Target, the ribonuclease VapC: MILDTNYLIDLFSGKSRAHEKAEDLQRNQEIQRVPVPVLSELEYGAEWVLDEHERRRIRNLSRMYSITRLDEEMAIRAGQLLARADGSAGSETGPDMIDALVASVAETVDERVVTDNVTDFERLGVSVESF

Starting antibody Fv: VH: DVQLQESGPSLVKPSQTLSLTCSVTGDTRSDKYWSWIRKFPGNRLEYMGYVADDDSTYYNPSLKSRISITRDTSKNQYYLDLNSVTTEDTATYYCANTGFSYWGQGTLVTVSA VL: DIVLTQSPATLSVTPGNSVSLSCRASQSVKPWLHWYQQKSHESPRLLIKAASTRVSGIPSRFSGSGSGTDFTLSINSVETEDFGMYFCQQLRQLPFTFGGGTKLEIK

Folding the sequences together gives this model.
Amino acid sequence: MILDTNYLIDLFSGKSRAHEKAEDLQRNQEIQRVPVPVLSELEYGAEWVLDEHERRRIRNLSRMYSITRLDEEMAIRAGQLLARADGSAGSETGPDMIDALVASVAETVDERVVTDNVTDFERLGVSVESF
Amino acid sequence: DVQLQESGPSLVKPSQTLSLTCSVTGDTRSDKYWSWIRKFPGNRLEYMGYVADDDSTYYNPSLKSRISITRDTSKNQYYLDLNSVTTEDTATYYCANTGFSYWGQGTLVTVSA
Amino acid sequence: DIVLTQSPATLSVTPGNSVSLSCRASQSVKPWLHWYQQKSHESPRLLIKAASTRVSGIPSRFSGSGSGTDFTLSINSVETEDFGMYFCQQLRQLPFTFGGGTKLEIK
Repeated sequence: MILDTNYLIDLFSGKSRAHEKAEDLQRNQEIQRVPVPVLSELEYGAEWVLDEHERRRIRNLSRMYSITRLDEEMAIRAGQLLARADGSAGSETGPDMIDALVASVAETVDERVVTDNVTDFERLGVSVESF
Repeated sequence: DVQLQESGPSLVKPSQTLSLTCSVTGDTRSDKYWSWIRKFPGNRLEYMGYVADDDSTYYNPSLKSRISITRDTSKNQYYLDLNSVTTEDTATYYCANTGFSYWGQGTLVTVSA
Repeated sequence: DIVLTQSPATLSVTPGNSVSLSCRASQSVKPWLHWYQQKSHESPRLLIKAASTRVSGIPSRFSGSGSGTDFTLSINSVETEDFGMYFCQQLRQLPFTFGGGTKLEIK
């Protein structure tokens, strides 16, 4: 399972839906991966939005989850995925480059993305585990 | 907890400089950015800009040639200067901490001849 | 600039009923969206940070949901102290723009 930013934020804030999903993932013994682009997005939030306790949890992510780095193939693939999603979106808003990078990791490891942003990840062509 | 309070003149003439002070008390160790926001008579809120703990600034492009935000760390005070004001600058002015969890009470500034 | 469109502009409700307020962004703001309440003669009060995280001290009847471009503030069983203005703010991109507001008033 590839963990998206929104899931982790809700989990750290104690939201029941995210907590229940986390219990399900643990009960099913799912491998839980955090791609490095998600770390960038969380750190943006730590700079402007998140409080001191949430920042501390971000610093401890590598103790709780497998951190998945990007390679060149994933970076190239993310560009292709985003370009195809933009072409199909027309005038609608769609996924951004961070979403595309997360999706390329999910595609490469053949895993689902844990997110509440189902539409954007489906446009990127990856399977979603909603919460 | 953080407490903020705006102070300054309530009446300013057109073409003058509007100058406000934000005085901050409490535990500010988690706050890197200090922002100014204004609310127009029609209830529209506008983000004006910030000054950071390294003295870097951001100014909304709509105000960039007229706005200056500065600080005095020894006094825990943050200053807004808005030059060449017009009646369109009539608003309630607020300061806020980094996370926007604490706002001052606001100060109404009227720009009138 | 990211434009936030709030709807409805005015919402009339009888106390005890539930309501939903909408905020729609012109481009994705991910979860970086705040909700505020502002009563007459008061400063804005942060209710919800990062789309769904209720700030400490905010009653549990307030909840936020959404991501990307479509966000909702829900108030279950509206109380008389809840009437006033509600604003959203995005923190994805400077300037950190606000929505035009929704006025919640007694029916």

The site is mostly helical, with a hydrophobic patch (I9, Y44, W48, V49) amid acidic residues such as D10, E41, E47 and D116. Binder residues are always labelled heavy or light and numbered sequentially along each chain; unlabelled residues are the target's. All structures and binding outcomes here are predictions, with no measurements behind them. Each trial modifies the baseline, the best design so far.

Trial 1. Heavy Y33, in CDR-H1, hydrogen-bonds to E47 and rests against E47 and W48. Is heavy Y33->M a good idea or a bad one?

Result: A bad idea; predicted binding drops sharply. The variant cannot be placed reliably, so its contacts are unknown. Methionine may lack the polar group that E47 favors.

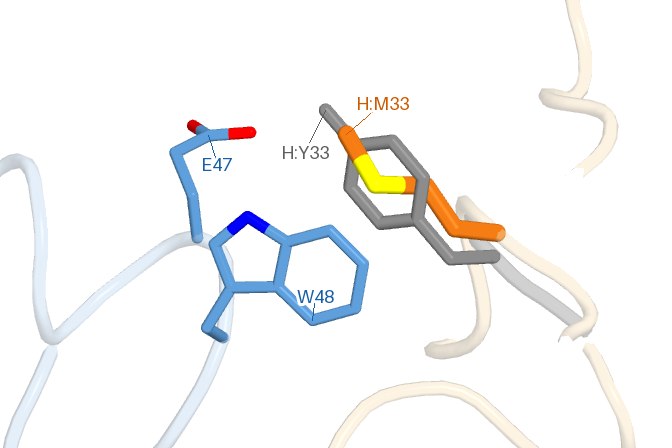
Heavy Y33->M beside target E47 and W48, with the old side chain gray, the new one orange and target residues blue. Only one of the repeated predictions is pictured each time, with dashes for its possible hydrogen bonds; the description keeps to bonds found in a majority of the models.

Trial 2. Light W32, in CDR-L1, lies across I9, E41, Y44, G45 and V49. Does light W32->H improve or worsen binding?

Result: It greatly worsens predicted binding, and no dependable pose emerges. Histidine is probably too small and polar to cover this patch.

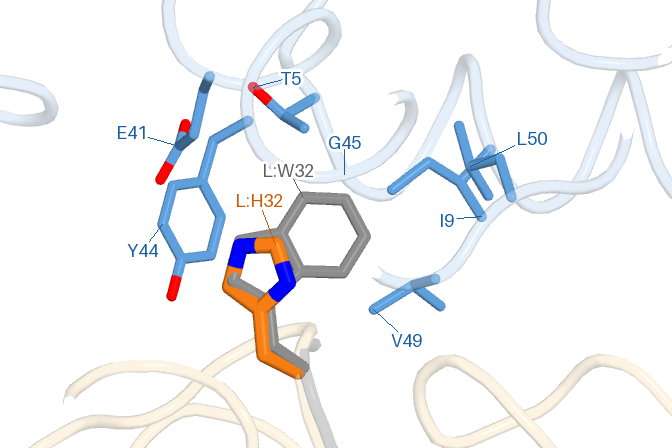
Light W32->H, overlaid on the earlier pose, near target I9, E41, Y44 and V49.

Trial 3. Heavy S30 only grazes E52 and R55, while light P31 touches N6. Is heavy S30->H with light P31->R an improvement?

Result: Yes, a predicted improvement, and both enter the baseline. Heavy H30 touches and hydrogen-bonds to E52. Light R31 hydrogen-bonds to N6, leans on I9 and forms a salt bridge with D10, despite the nearby positive K15. Light S52 shifts its hydrogen bond from D10 to K15, and light W32 loses E41. The added polar contacts plausibly help, though neither substitution can be credited alone.

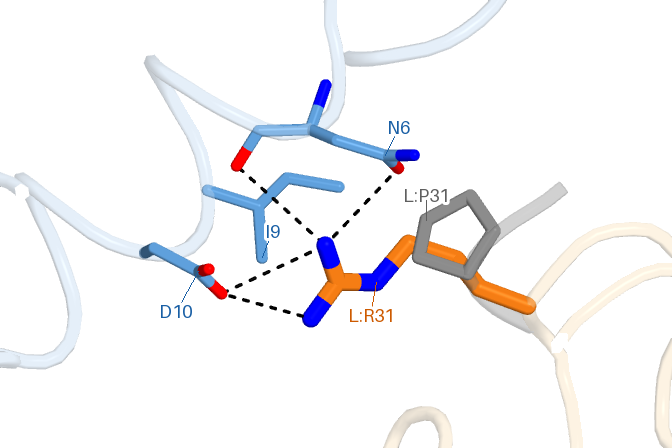
Light P31->R with target N6, I9 and D10.

Trial 4. Light R31 now engages N6, I9 and D10 from CDR-L1. Does light R31->I make a stronger binder or a weaker one?

Result: A weaker one, as modelled. Isoleucine keeps only the I9 contact, suggesting that hydrophobic packing cannot replace arginine's salt bridge and hydrogen bonds.

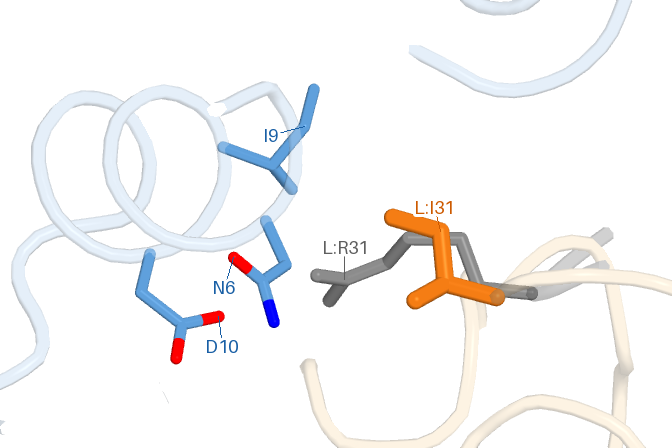
Light R31->I with target N6, I9 and D10.

Trial 5. Light R31 holds those same partners, and light T53, in CDR-L2, skims S13 and K15. Would you regret ordering light R31->P with light T53->Q?

Result: Probably; computed binding gets worse. Light Q53 touches I9 and S13 and hydrogen-bonds to the I9 backbone, while light S52 turns back to D10. Light P31 reaches only N6, and losing the arginine likely outweighs anything glutamine adds.

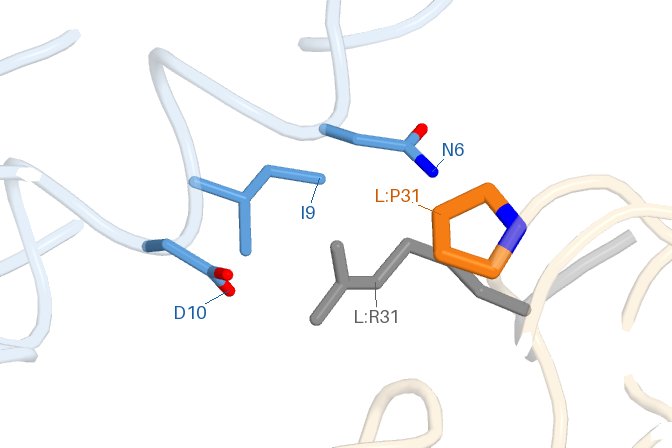
Light R31->P with target N6, I9 and D10.

Trial 6. Light S52, in CDR-L2, hydrogen-bonds to K15 through both backbone and side chain. What is the effect of light S52->P?

Result: Negative, by prediction. Proline sits against I9, D10 and K15 but makes neither bond. Light R31 trades its N6 hydrogen bonds for a salt bridge with D116, and the light G64 backbone picks up K15. Proline's rigid backbone, unable to donate a hydrogen bond, may suit this loop poorly.

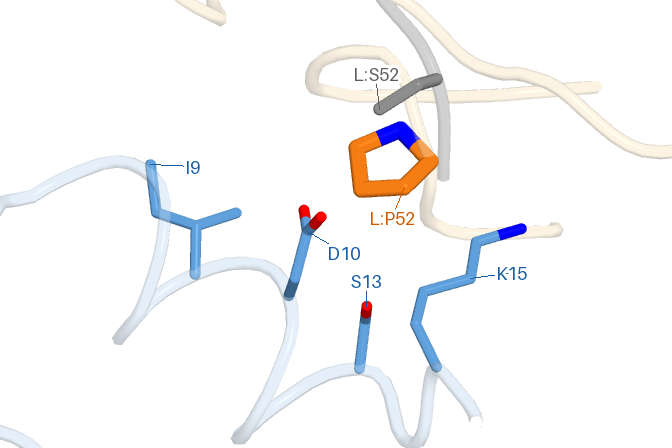
Light S52->P with target I9, D10, S13 and K15.

Trial 7. Light T53 makes only glancing contact with S13 and K15. Is light T53->V a good idea or a bad one?

Result: Neither, really. Predicted binding holds about steady, and the baseline stays. Valine settles against S13, while light R31 loses a hydrogen bond to N6 and light S52 one to K15. Valine's resemblance to threonine in shape may explain the tolerance.

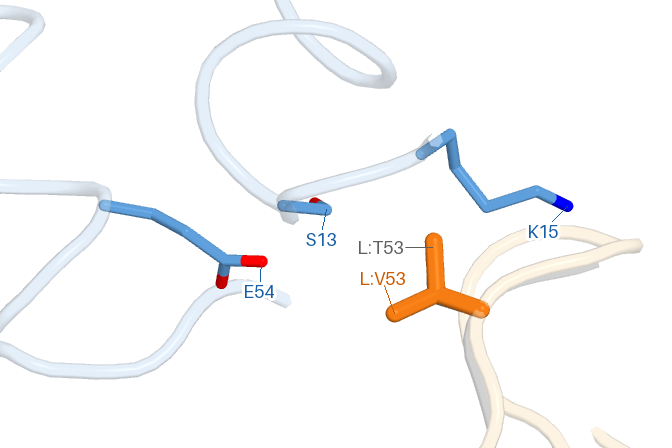
Light T53->V with target S13, K15 and E54.

Trial 8. Heavy Y33 contacts E47 and W48, and the backbone of light R92, in CDR-L3, hydrogen-bonds to Y44. Does heavy Y33->W with light R92->Y improve or worsen binding?

Result: It worsens modelled binding severely. Light Y92 keeps the backbone bond. Heavy W33 touches W48 but bonds to the backbone of E47, and heavy F100 loses W48. The larger ring may crowd this cluster, although removing a positive charge near an acidic site could also hurt.

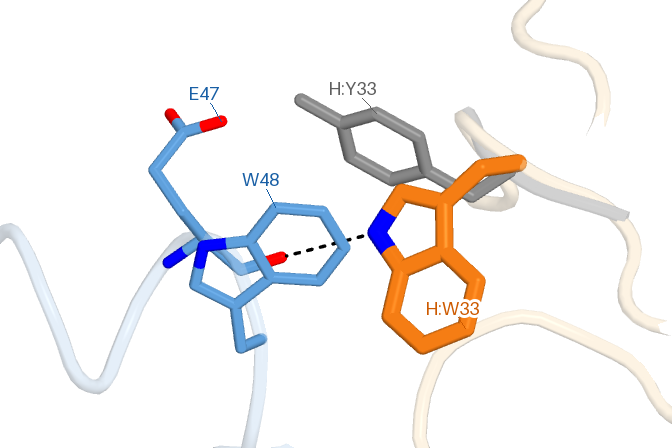
Heavy Y33->W with target E47 and W48.

Trial 9. Heavy F100, in CDR-H3, presses on W48; light L91 touches V49 and makes a backbone hydrogen bond to Y44. Does heavy F100->Y with light L91->F give a stronger binder or a weaker one?

Result: A far weaker one is predicted, with no trustworthy pose. Both side chains grow, so space around W48 and V49 may be tight, but either could be responsible.

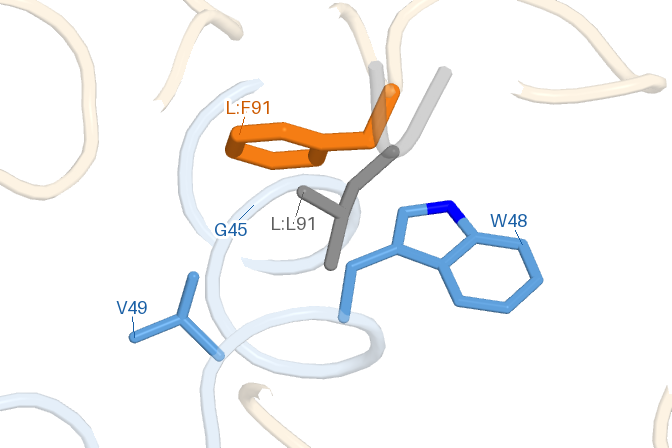
Light L91->F with target G45, W48 and V49.

Trial 10. Heavy Y33 bonds to E47 and meets W48, which heavy G99 in CDR-H3 scarcely reaches. Would you regret ordering heavy Y33->H with heavy G99->N?

Result: No, predicted binding improves, and both join the baseline. Heavy H33 fits against E47 and W48 without the hydrogen bond, and heavy N99 reaches V49. Asparagine may fill a gap while the compact polar ring preserves packing; their separate contributions are unknown.

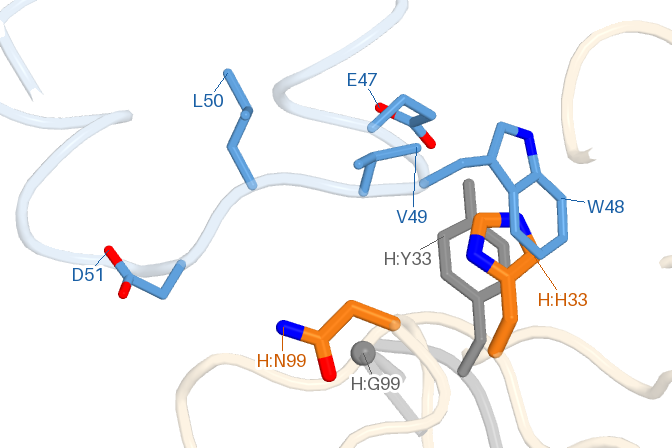
Heavy Y33->H and heavy G99->N near target E47, W48 and V49.

Trial 11. Light R31 engages N6, I9 and D10, and light S52 bonds to K15. What is the effect of light R31->K with light S52->R?

Result: Negative, as computed. Light K31 keeps the D10 salt bridge and touches N6 and I9, but loses the N6 hydrogen bonds. Light R52 pairs with D10 and D116 and retains the backbone bond to K15, while heavy H33 gains a hydrogen bond to E47. Lysine's single amino group may be a poor substitute for arginine's broad, hydrogen-bonding tip.

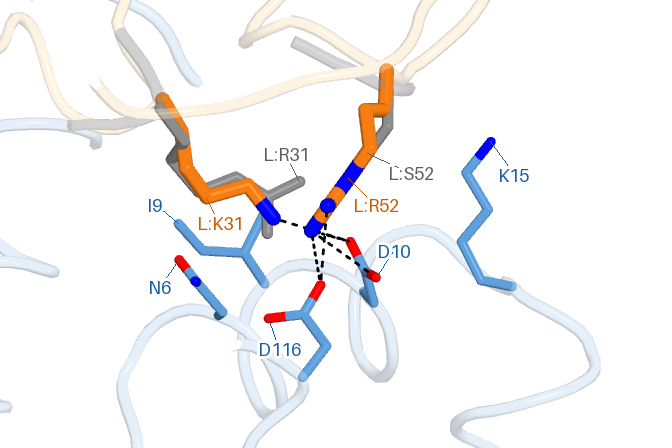
Light R31->K and light S52->R with target N6, I9, D10, K15 and D116.

Trial 12. Heavy H30 touches and bonds to E52, and heavy H33 rests on E47 and W48. Is heavy H30->S with heavy H33->K an improvement?

Result: No; predicted binding is about the same, so the baseline keeps both histidines. Heavy S30 still bonds to E52. Heavy K33 forms a salt bridge with E47 and lies along W48, suggesting that a ring is not essential there in this design.

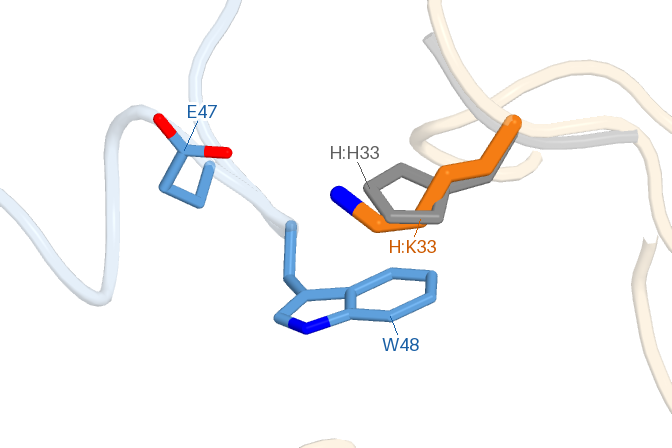
Heavy H33->K with target E47 and W48.

Trial 13. Light S52 still hydrogen-bonds to K15. Is light S52->R alone a good idea or a bad one?

Result: A good idea; predicted affinity rises, and the substitution enters the baseline. Arginine keeps the backbone bond to K15 and adds salt bridges with D10 and D116, probably complementing their negative charge. This points to light R31->K as the liability in trial 11.

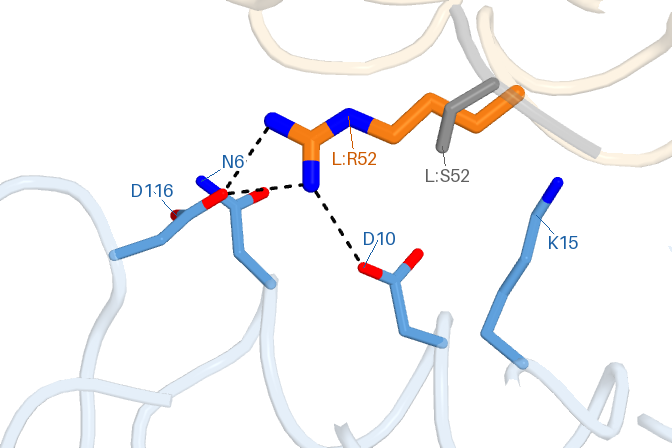
Light S52->R with target N6, D10, K15 and D116.

Trial 14. Light L91, in CDR-L3, contacts V49 and bonds through its backbone to Y44. Does light L91->A improve or worsen binding?

Result: It worsens predicted binding, so leucine stays. The backbone bond survives but the V49 contact disappears, presumably because alanine is too short.

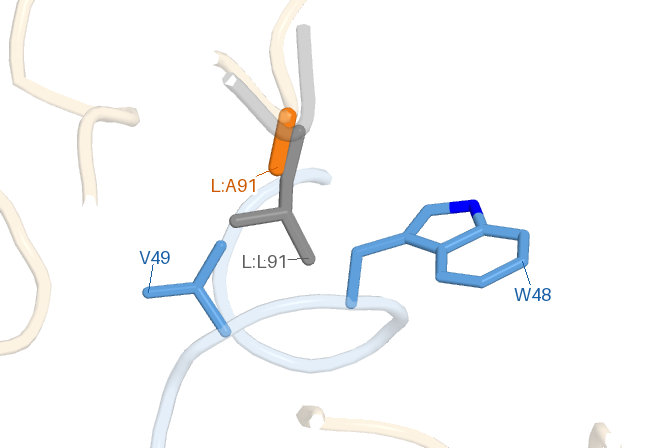
Light L91->A with target W48 and V49.

The best design, from trial 13, carries heavy S30->H, heavy Y33->H, heavy G99->N, light P31->R and light S52->R. Its interface is confidently modelled, and it is predicted to bind far better than the start.

Final sequence: VH: DVQLQESGPSLVKPSQTLSLTCSVTGDTRHDKHWSWIRKFPGNRLEYMGYVADDDSTYYNPSLKSRISITRDTSKNQYYLDLNSVTTEDTATYYCANTNFSYWGQGTLVTVSA VL: DIVLTQSPATLSVTPGNSVSLSCRASQSVKRWLHWYQQKSHESPRLLIKAARTRVSGIPSRFSGSGSGTDFTLSINSVETEDFGMYFCQQLRQLPFTFGGGTKLEIK

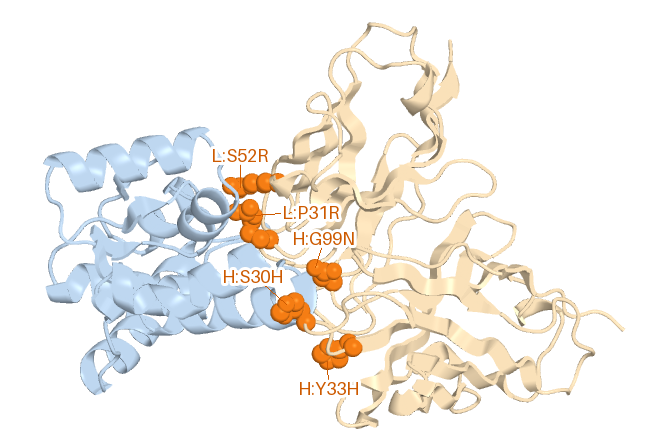
The final complex, with the target pale blue, the binder pale orange and the substituted side chains as orange spheres.

The predictions favor a closely fitted hydrophobic core: light W32 across I9, Y44 and V49, light L91 against V49, and heavy F100 on W48 alongside the untested heavy Y50 and light F96. At heavy 33 they favor a side chain that touches W48 while offering E47 a polar group, such as histidine or lysine with heavy N99 present. Heavy 30 appears to suit a hydrogen-bond partner for E52.

Around that core they favor positive charge, especially arginines at light 31 and light 52, facing N6, D10 and D116. Light 53 tolerates valine. They argue against shrinking light W32 or light L91, replacing light R31, and placing methionine at heavy 33 or proline at light 52. Extra bulk around W48 also looks unfavorable, though that evidence comes only from paired substitutions.